# Designing a minibinder for a clostridial DUF1273 family protein

The target is a DUF1273 family protein from Clostridia, or possibly one domain of it.

Target sequence: MDIFTVSLFGHRNIDDIRFLEEKLTPIIKEFIRAKSYVSFLIGRNGEFDEYAASVIKRVQKEVGKENNDITLVLPYSVKNIEFYDKYYDSIIIPECLHGAHPKSAITLKNKWTVEQSDLVIVYVERENGGAYNAMRYAKKLGKKIINIYSNT

Starting binder sequence: MEEEVEKIVEEAAEKMKKKPNSPYIFEFNFDPDTLKRLKVMLIAAKREAKKSSGSKPSPFFVFIVS

In silico complex, binder last:
């Protein structure tokens, strides 16, 4: 089975949730329909992450989940981890980052996530912040990138 | 390596039958390709188990990569 890995990154605050949903939904559907299996990797560091996960879950309900999953990637273990079950199919904790400072841990987790990916979807407006840095790292590694903020 | 992955999936499936509502924590030192295959197989097993039970609490997989 060929597993196509898609990671998603965006800013911590989202001004136009409807625009995000309208741009992201058809892209998610297209890949689920085109690929044998799609594995989505996403964090939980802000509004983009939460809304993007919600879009993917909604698409799963609409088109089926047999050939796809959504996995939360965390820099370290957290309390009440079982509460994520309603939003994610699984969790990965790259513990090879163990002992990192909390700020460094998120950056290292984002880099690890990009490294796993065949495609990186970003919602990046500003040239700063964690999502922008993830996009730059993806470009450095020659990953395929779609920036859904660029409005076309 | 595929034989080890198949054994892990079989053991998880047996545990899901006995304790379907418990989170399962898996600690691995596998290469990235093996990790994603294992994750996909375990998610598929979880989904199959959920079809037969319909239980609200369902097993939830946490993969710790070392």
């Amino acid at each position: 089975m060929d597993i196509f890995t898609v990671s998603l990154f965006g800013h911590r605050n989202i001004d136009d949730i409807r625009f995000l949903e309208e741009k992201l939904t058809p892209i998610i559907k297209e890949f689920i329909r085109a690929k044998s299996y799609v594995s989505f990797l996403i964090g939980r560091n802000g509004e983009f992450d939460e809304y993007a996960a919600s879009v993917i879950k909604r698409v799963q309900k609409e088109v089926g989940k047999e050939n796809n999953d959504i996995t939360l990637v965390l820099p370290y273990s957290v309390k009440n981890i079982e509460f994520y079950d309603k939003y994610y199919d699984s969790i990965i904790i790259p513990e090879c980052l163990h002992g990192a400072h909390p700020k460094s841990a998120i950056t290292l987790k984002n880099k690890w996530t990009v490294e796993q990916s065949d495609l990186v979807i970003v919602y990046v407006e500003r040239e700063n912040g964690g999502a922008y840095n993830a996009m730059r790292y993806a470009k450095k590694l020659g990953k395929k990138i779609i920036n859904i903020y660029s409005n076309t | 390596m595929e034989e080890e992955v198949e054994k892990i999936v079989e053991e998880a499936a047996e545990k899901m039958k006995k304790k379907p509502n418990s989170p399962y924590i898996f600690e691995f030192n596998f290469d990235p390709d093996t990790l994603k295959r294992l994750k996909v197989m375990l998610i598929a097993a979880k989904r199959e188990a959920k079809k037969s039970s319909g239980s609200k609490p369902s097993p939830f997989f946490v993969f710790i990569v070392s």

Every structure and outcome here comes from a model's prediction, and none from an experiment.

## Step 1: R37Q

Q: What does R37Q, in the binder's second helix, do to the starting design?

A: Predicted binding is unchanged. The arginine only grazes target I3, while the glutamine hydrogen-bonds to the backbone of target M1. A bond to the end of a chain may be worth little, since termini are often mobile. The starting design remains the reference, the best design so far.

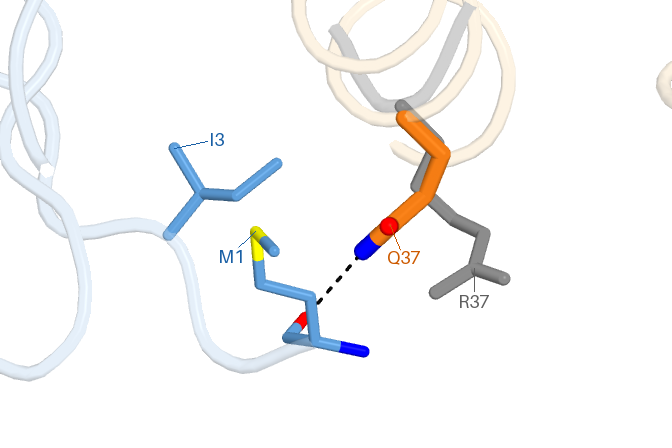
R37Q near target M1 and I3, with the old side chain in gray, the new one in orange and target residues in blue. In every panel, a dashed line is a polar contact in that particular model; the discussion ignores those that don't recur across predictions.

## Step 2: K39R and R47M

Q: How does the binder fare with K39R and R47M in the same helix?

A: Predicted affinity is higher. Like the lysine, R39 hydrogen-bonds to target S39 and packs against I92, but it lacks the salt bridge to D69 and the contacts with T71.

R47 hydrogen-bonds to the backbone of target K65 and N68 and pairs with D89, at the price of lying near K65's positive charge. The neutral M47 rests on target M1 instead, and binder I43 also moves toward that end of the target. Relief of repulsion may help, though neither mutation is tested alone. Both enter the reference.

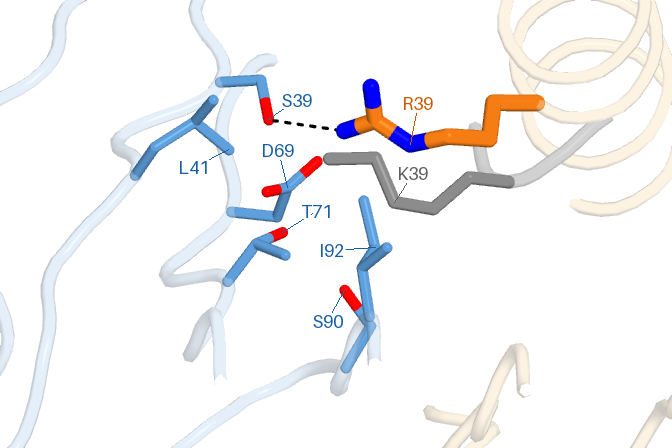
K39R with target S39, D69, T71 and I92.

## Step 3: K56Y

Q: What follows from K56Y, in a binder loop?

A: The modelled interaction gets weaker. The lysine lies just within reach of target E66, whereas the tyrosine packs against K65 and E66. Losing a positive charge near the glutamate might outweigh the added packing in this design. The reference keeps K56.

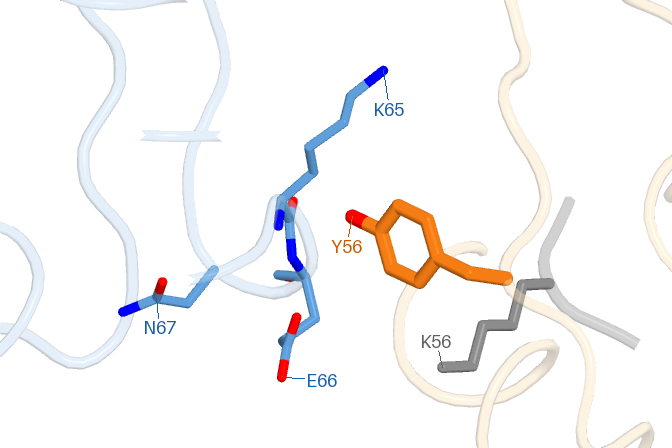
K56Y beside target K65, E66 and N67.

## Step 4: V40L

Q: Does V40L, in the second helix, make a difference?

A: Predicted affinity stays about the same. Valine already rests on target I3, and the longer leucine also reaches M1 and D2. As in step 1, extra contact with the target's N-terminus seems to add little. V40 stays.

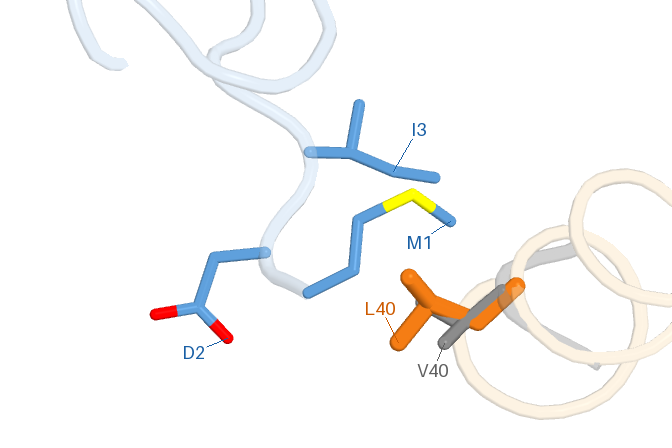
V40L against target M1, D2 and I3.

## Step 5: I43V and F63I

Q: What happens when I43V in the helix joins F63I in the binder's second strand?

A: Predicted binding is sharply reduced. V43 still meets target M1, I3 and Y37, and I63 preserves the backbone hydrogen bonds to target I91 and I93 and the packing on I92. Binder R39, however, loses touch with I92. Both new side chains are smaller and may fill the interface less well, but their effects cannot be separated. Neither is kept.

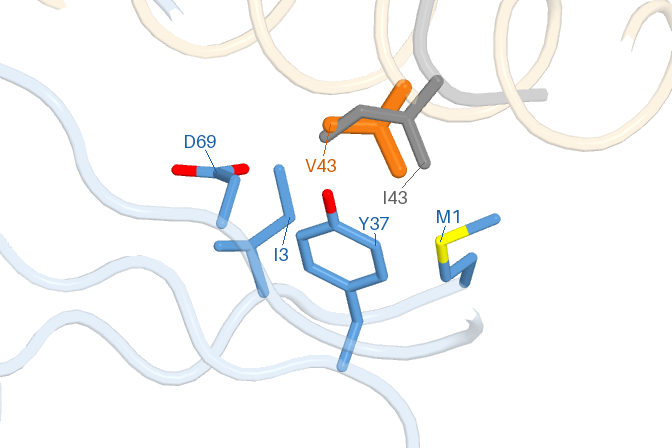
I43V with target M1, I3, Y37 and D69.

## Step 6: K46R and I64V

Q: What comes of pairing K46R in the helix with I64V in the strand?

A: The predicted effect is negative. Position 46 hardly meets the target with either side chain. I64 packs against target I93 and E95, which the shorter valine only brushes. That lost packing is a plausible cause, although K46R may contribute. The reference stands.

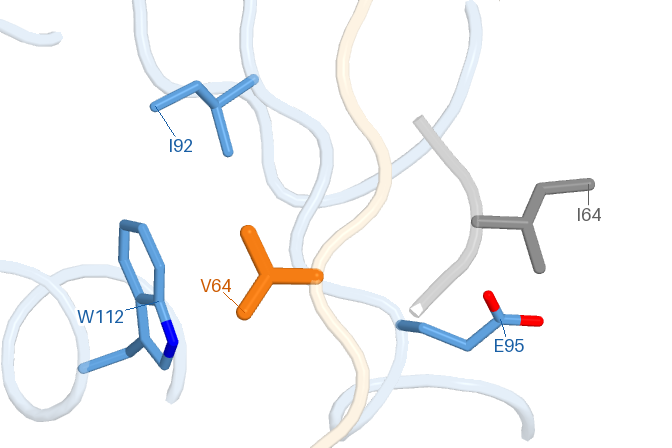
I64V near target I92, E95 and W112, with the old binder laid onto the new pose.

## Step 7: K36R and F61Y

Q: How does the design respond to K36R in the helix and F61Y in the strand?

A: Predicted affinity is much lower. R36 packs on target I3, which the lysine only skims, and Y61 retains the backbone hydrogen bond to target I91. Farther along, binder V65 stops packing against target C96. These modest changes do not explain so large a drop, and both mutations are discarded.

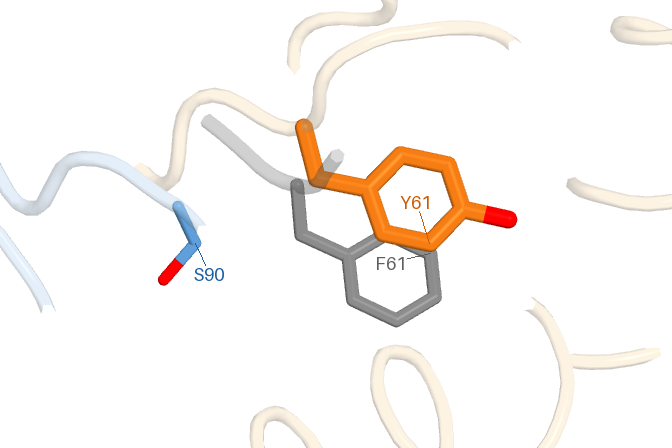
F61Y next to target S90.

## Step 8: K50E

Q: What does reversing a charge in the helix with K50E do?

A: Predicted binding is improved. Both side chains make only glancing contact with target E66, and a glutamate near another glutamate offers no obvious advantage. Elsewhere, the backbone of binder F61 gains a hydrogen bond to target S90, so the benefit may be indirect. K50E is carried forward.

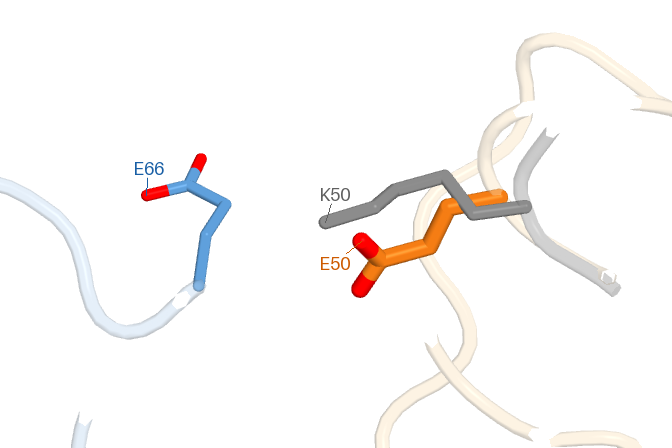
K50E near target E66.

## Step 9: S66Y

Q: What is the effect of S66Y at the binder's C-terminus?

A: The predicted effect is neutral. Serine scarcely reaches target C96, while tyrosine lies against E95. Meanwhile, binder I64 loses its packing on E95, and V65 its packing on C96. The gain and losses may cancel, and the reference retains S66.

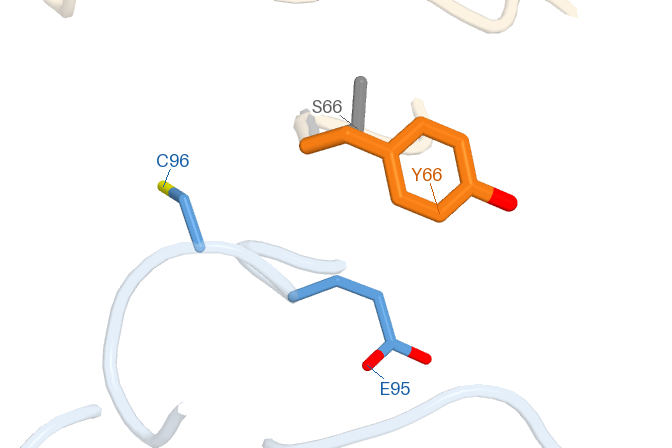
S66Y with target E95 and C96.

## Step 10: F60L

Q: Where does F60L, in the second strand, leave the design?

A: Predicted affinity is lower. The phenyl ring spreads across target E82, Y84, D85, Y88, D89, S90 and I91, where a helix runs through a loop into a strand. Leucine holds on to only D85 and I91, which suggests that this patch suits a broad, flat side chain. Binder L35 also leaves target I92 and W112, although R39 regains its bonds to D69 and T71. F60 stays.

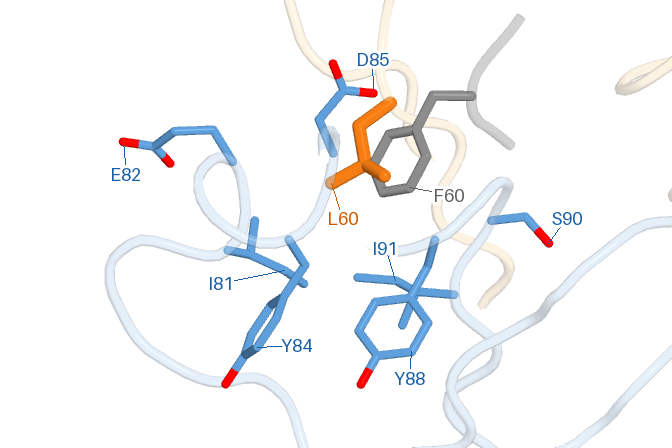
F60L among target E82, Y84, D85, Y88, S90 and I91.

## Step 11: K56L and F60Y

Q: How do K56L in the loop and F60Y in the strand perform together?

A: The modelled interaction gets much weaker. In the current reference, K56 forms a salt bridge with target E66, whereas L56 finds no lasting partner. Y60 touches target I81, E82 and D85 but leaves the rest of the phenylalanine's patch, and the binder shifts on the target. The added hydroxyl may fit poorly, but the lost salt bridge could matter too. Neither mutation is retained.

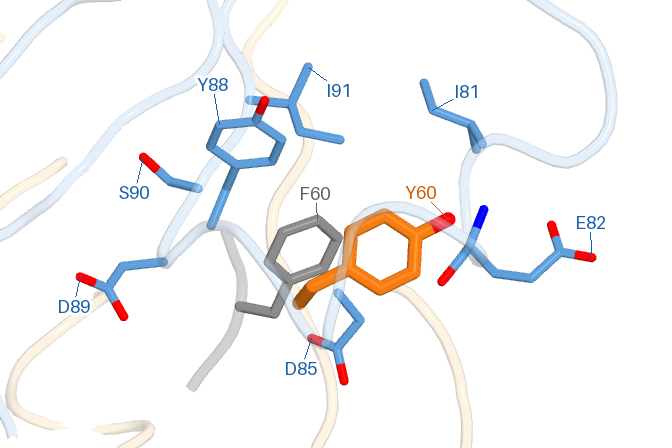
F60Y with target I81, E82, D85, Y88, D89, S90 and I91.

## Step 12: P59A and F63E

Q: What results from P59A, just before the strand, combined with F63E?

A: The predicted effect is strongly negative. P59 is barely in contact, while A59 packs on target D85 and hydrogen-bonds to it through the backbone. E63 loses the phenylalanine's backbone bonds to target I91 and I93 and its packing on I92, and the binder changes position. A charge beside nonpolar I92 probably disrupts the strand pairing, though P59A may share the blame. The reference is unchanged.

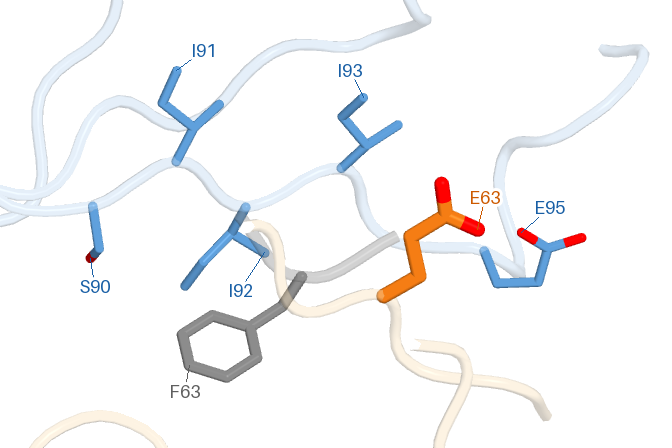
F63E along target S90, I91, I92, I93 and E95.

## Step 13: L35N and P59H

Q: What do L35N in the helix and P59H in the loop bring?

A: Predicted binding is reduced. L35 lies against target I92 and W112, a nonpolar surface with which the polar asparagine makes no stable contact. H59 merely brushes target D85, and binder I43 comes away from target M1, I3 and Y37. Lost hydrophobic packing could account for the result, without singling out either mutation. Both are dropped.

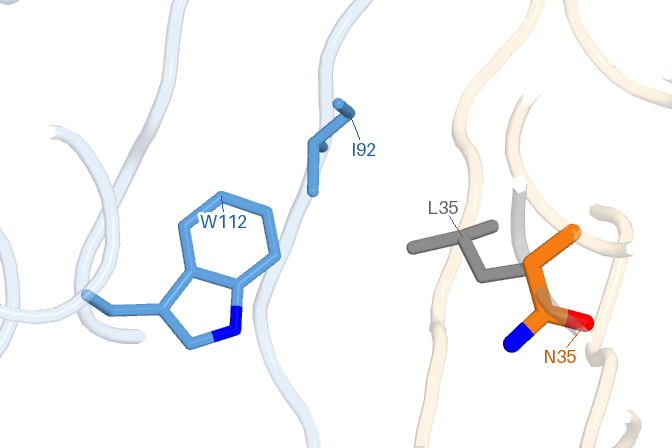
L35N near target I92 and W112.

## Step 14: F60L and F63H

Q: What happens when F60L is accompanied by F63H?

A: The modelled interaction gets weaker. L60 again covers a smaller patch, this time target I81, D85 and I91. H63 maintains the backbone bonds to target I91 and I93 and still packs on I92. Since F60L alone lowers predicted affinity in step 10, this result says little about the histidine. The reference keeps both phenylalanines.

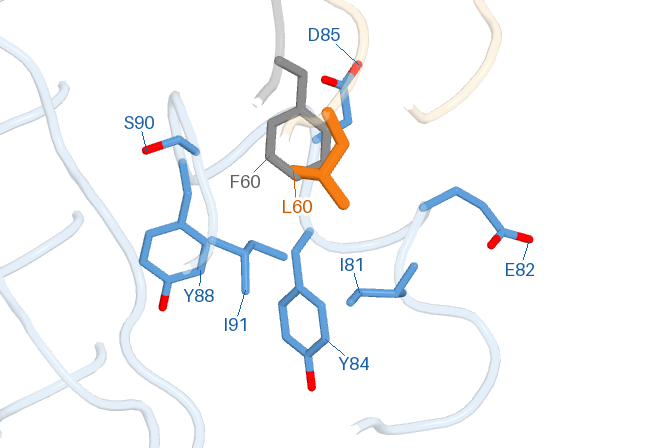
F60L, in the design that also carries F63H, among target I81, E82, Y84, D85, Y88, S90 and I91.

## Step 15: K56Y and F61P

Q: How does the binder fare with K56Y in the loop and F61P in the strand?

A: Predicted affinity is higher. Y56 gives up the salt bridge to target E66 and has no consistent contact. P61 loses the backbone hydrogen bonds to target D89 and S90, but keeps the one to I91 and packs against S90. In the helix, R39 regains its salt bridge to target D69, and K36 and V40 gain packing on target I3 and Y37 respectively, while L35 leaves I92 and W112.

Proline restricts the backbone and may hold the start of the strand in a suitable shape. That remains an inference, because F61P is never tested alone and the negative predicted effect of K56Y in step 3 comes from an earlier reference. Both mutations are carried forward.

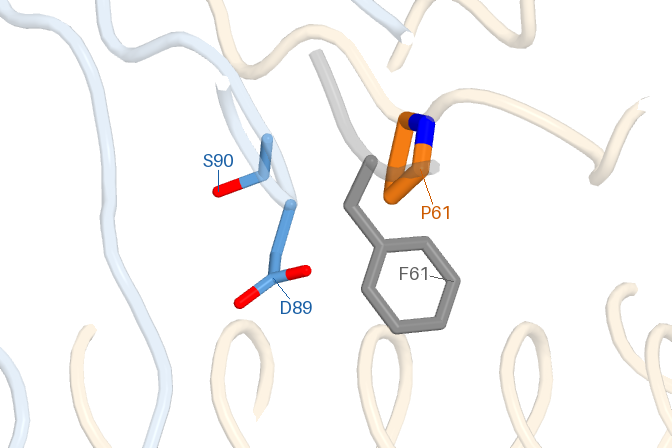
F61P beside target D89 and S90.

## Step 16: F60I

Q: What does F60I do in this new reference?

A: Predicted binding is greatly reduced. Isoleucine touches target Y84, D85, D89, S90 and I91, as phenylalanine does, and Y88 as well. Farther along, binder I64 loses its packing on target I93. The contacts alone hardly explain the size of the drop, but a branched side chain may fit this surface less closely than a flat ring. F60 remains.

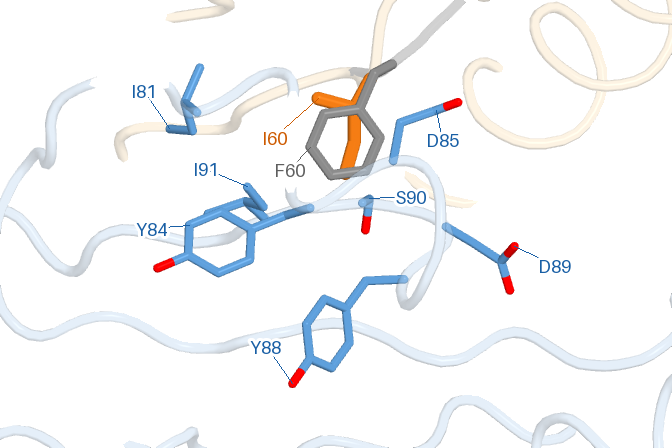
F60I among target I81, Y84, D85, Y88, D89, S90 and I91.

## The final design

The best design is the reference from step 15, carrying K39R, R47M, K50E, K56Y and F61P. Its predicted affinity is much higher than that of the starting design, and its interface is modelled with confidence.

Final binder sequence: MEEEVEKIVEEAAEKMKKKPNSPYIFEFNFDPDTLKRLRVMLIAAKMEAEKSSGSYPSPFPVFIVS

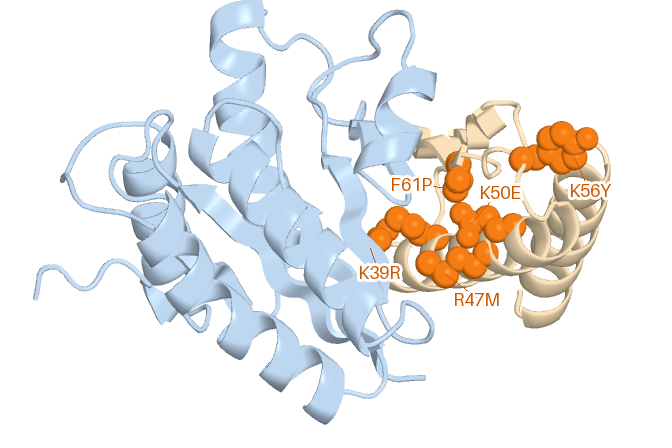
The final complex, with the target in pale blue, the binder in pale orange and the side chains that differ from the start as orange spheres.

## What this target wants from a binder

The predictions favor a binder strand that pairs with the target's, with P61, F63 and V65 making backbone hydrogen bonds to target I91, I93, E95 and C96. The clearest side-chain preference is phenylalanine at binder position 60, against target Y84, D85, D89, S90 and I91. Leucine and isoleucine each lower predicted affinity there, as does a pair of mutations that includes tyrosine. Nonpolar V62, F63 and I64 cover target I81 and I91 to I93, although the evidence for keeping F63 and I64 comes only from paired mutations.

In the binder's helix, the favored design has a long, positive R39 reaching target S39 and D69. Nonpolar V40 lies on target I3 and Y37, I43 on D69 and S90, and neutral M47 on K65 and D89. Glutamate is favored over lysine at binder position 50, for no clear reason, while Y56 is supported only in combination with P61.

The predictions argue against replacing F60, and more tentatively against shrinking the nonpolar side chains at the interface or placing a negative charge at position 63. Extra contacts with the target's N-terminus, or from the binder's last residue, bring no predicted gain.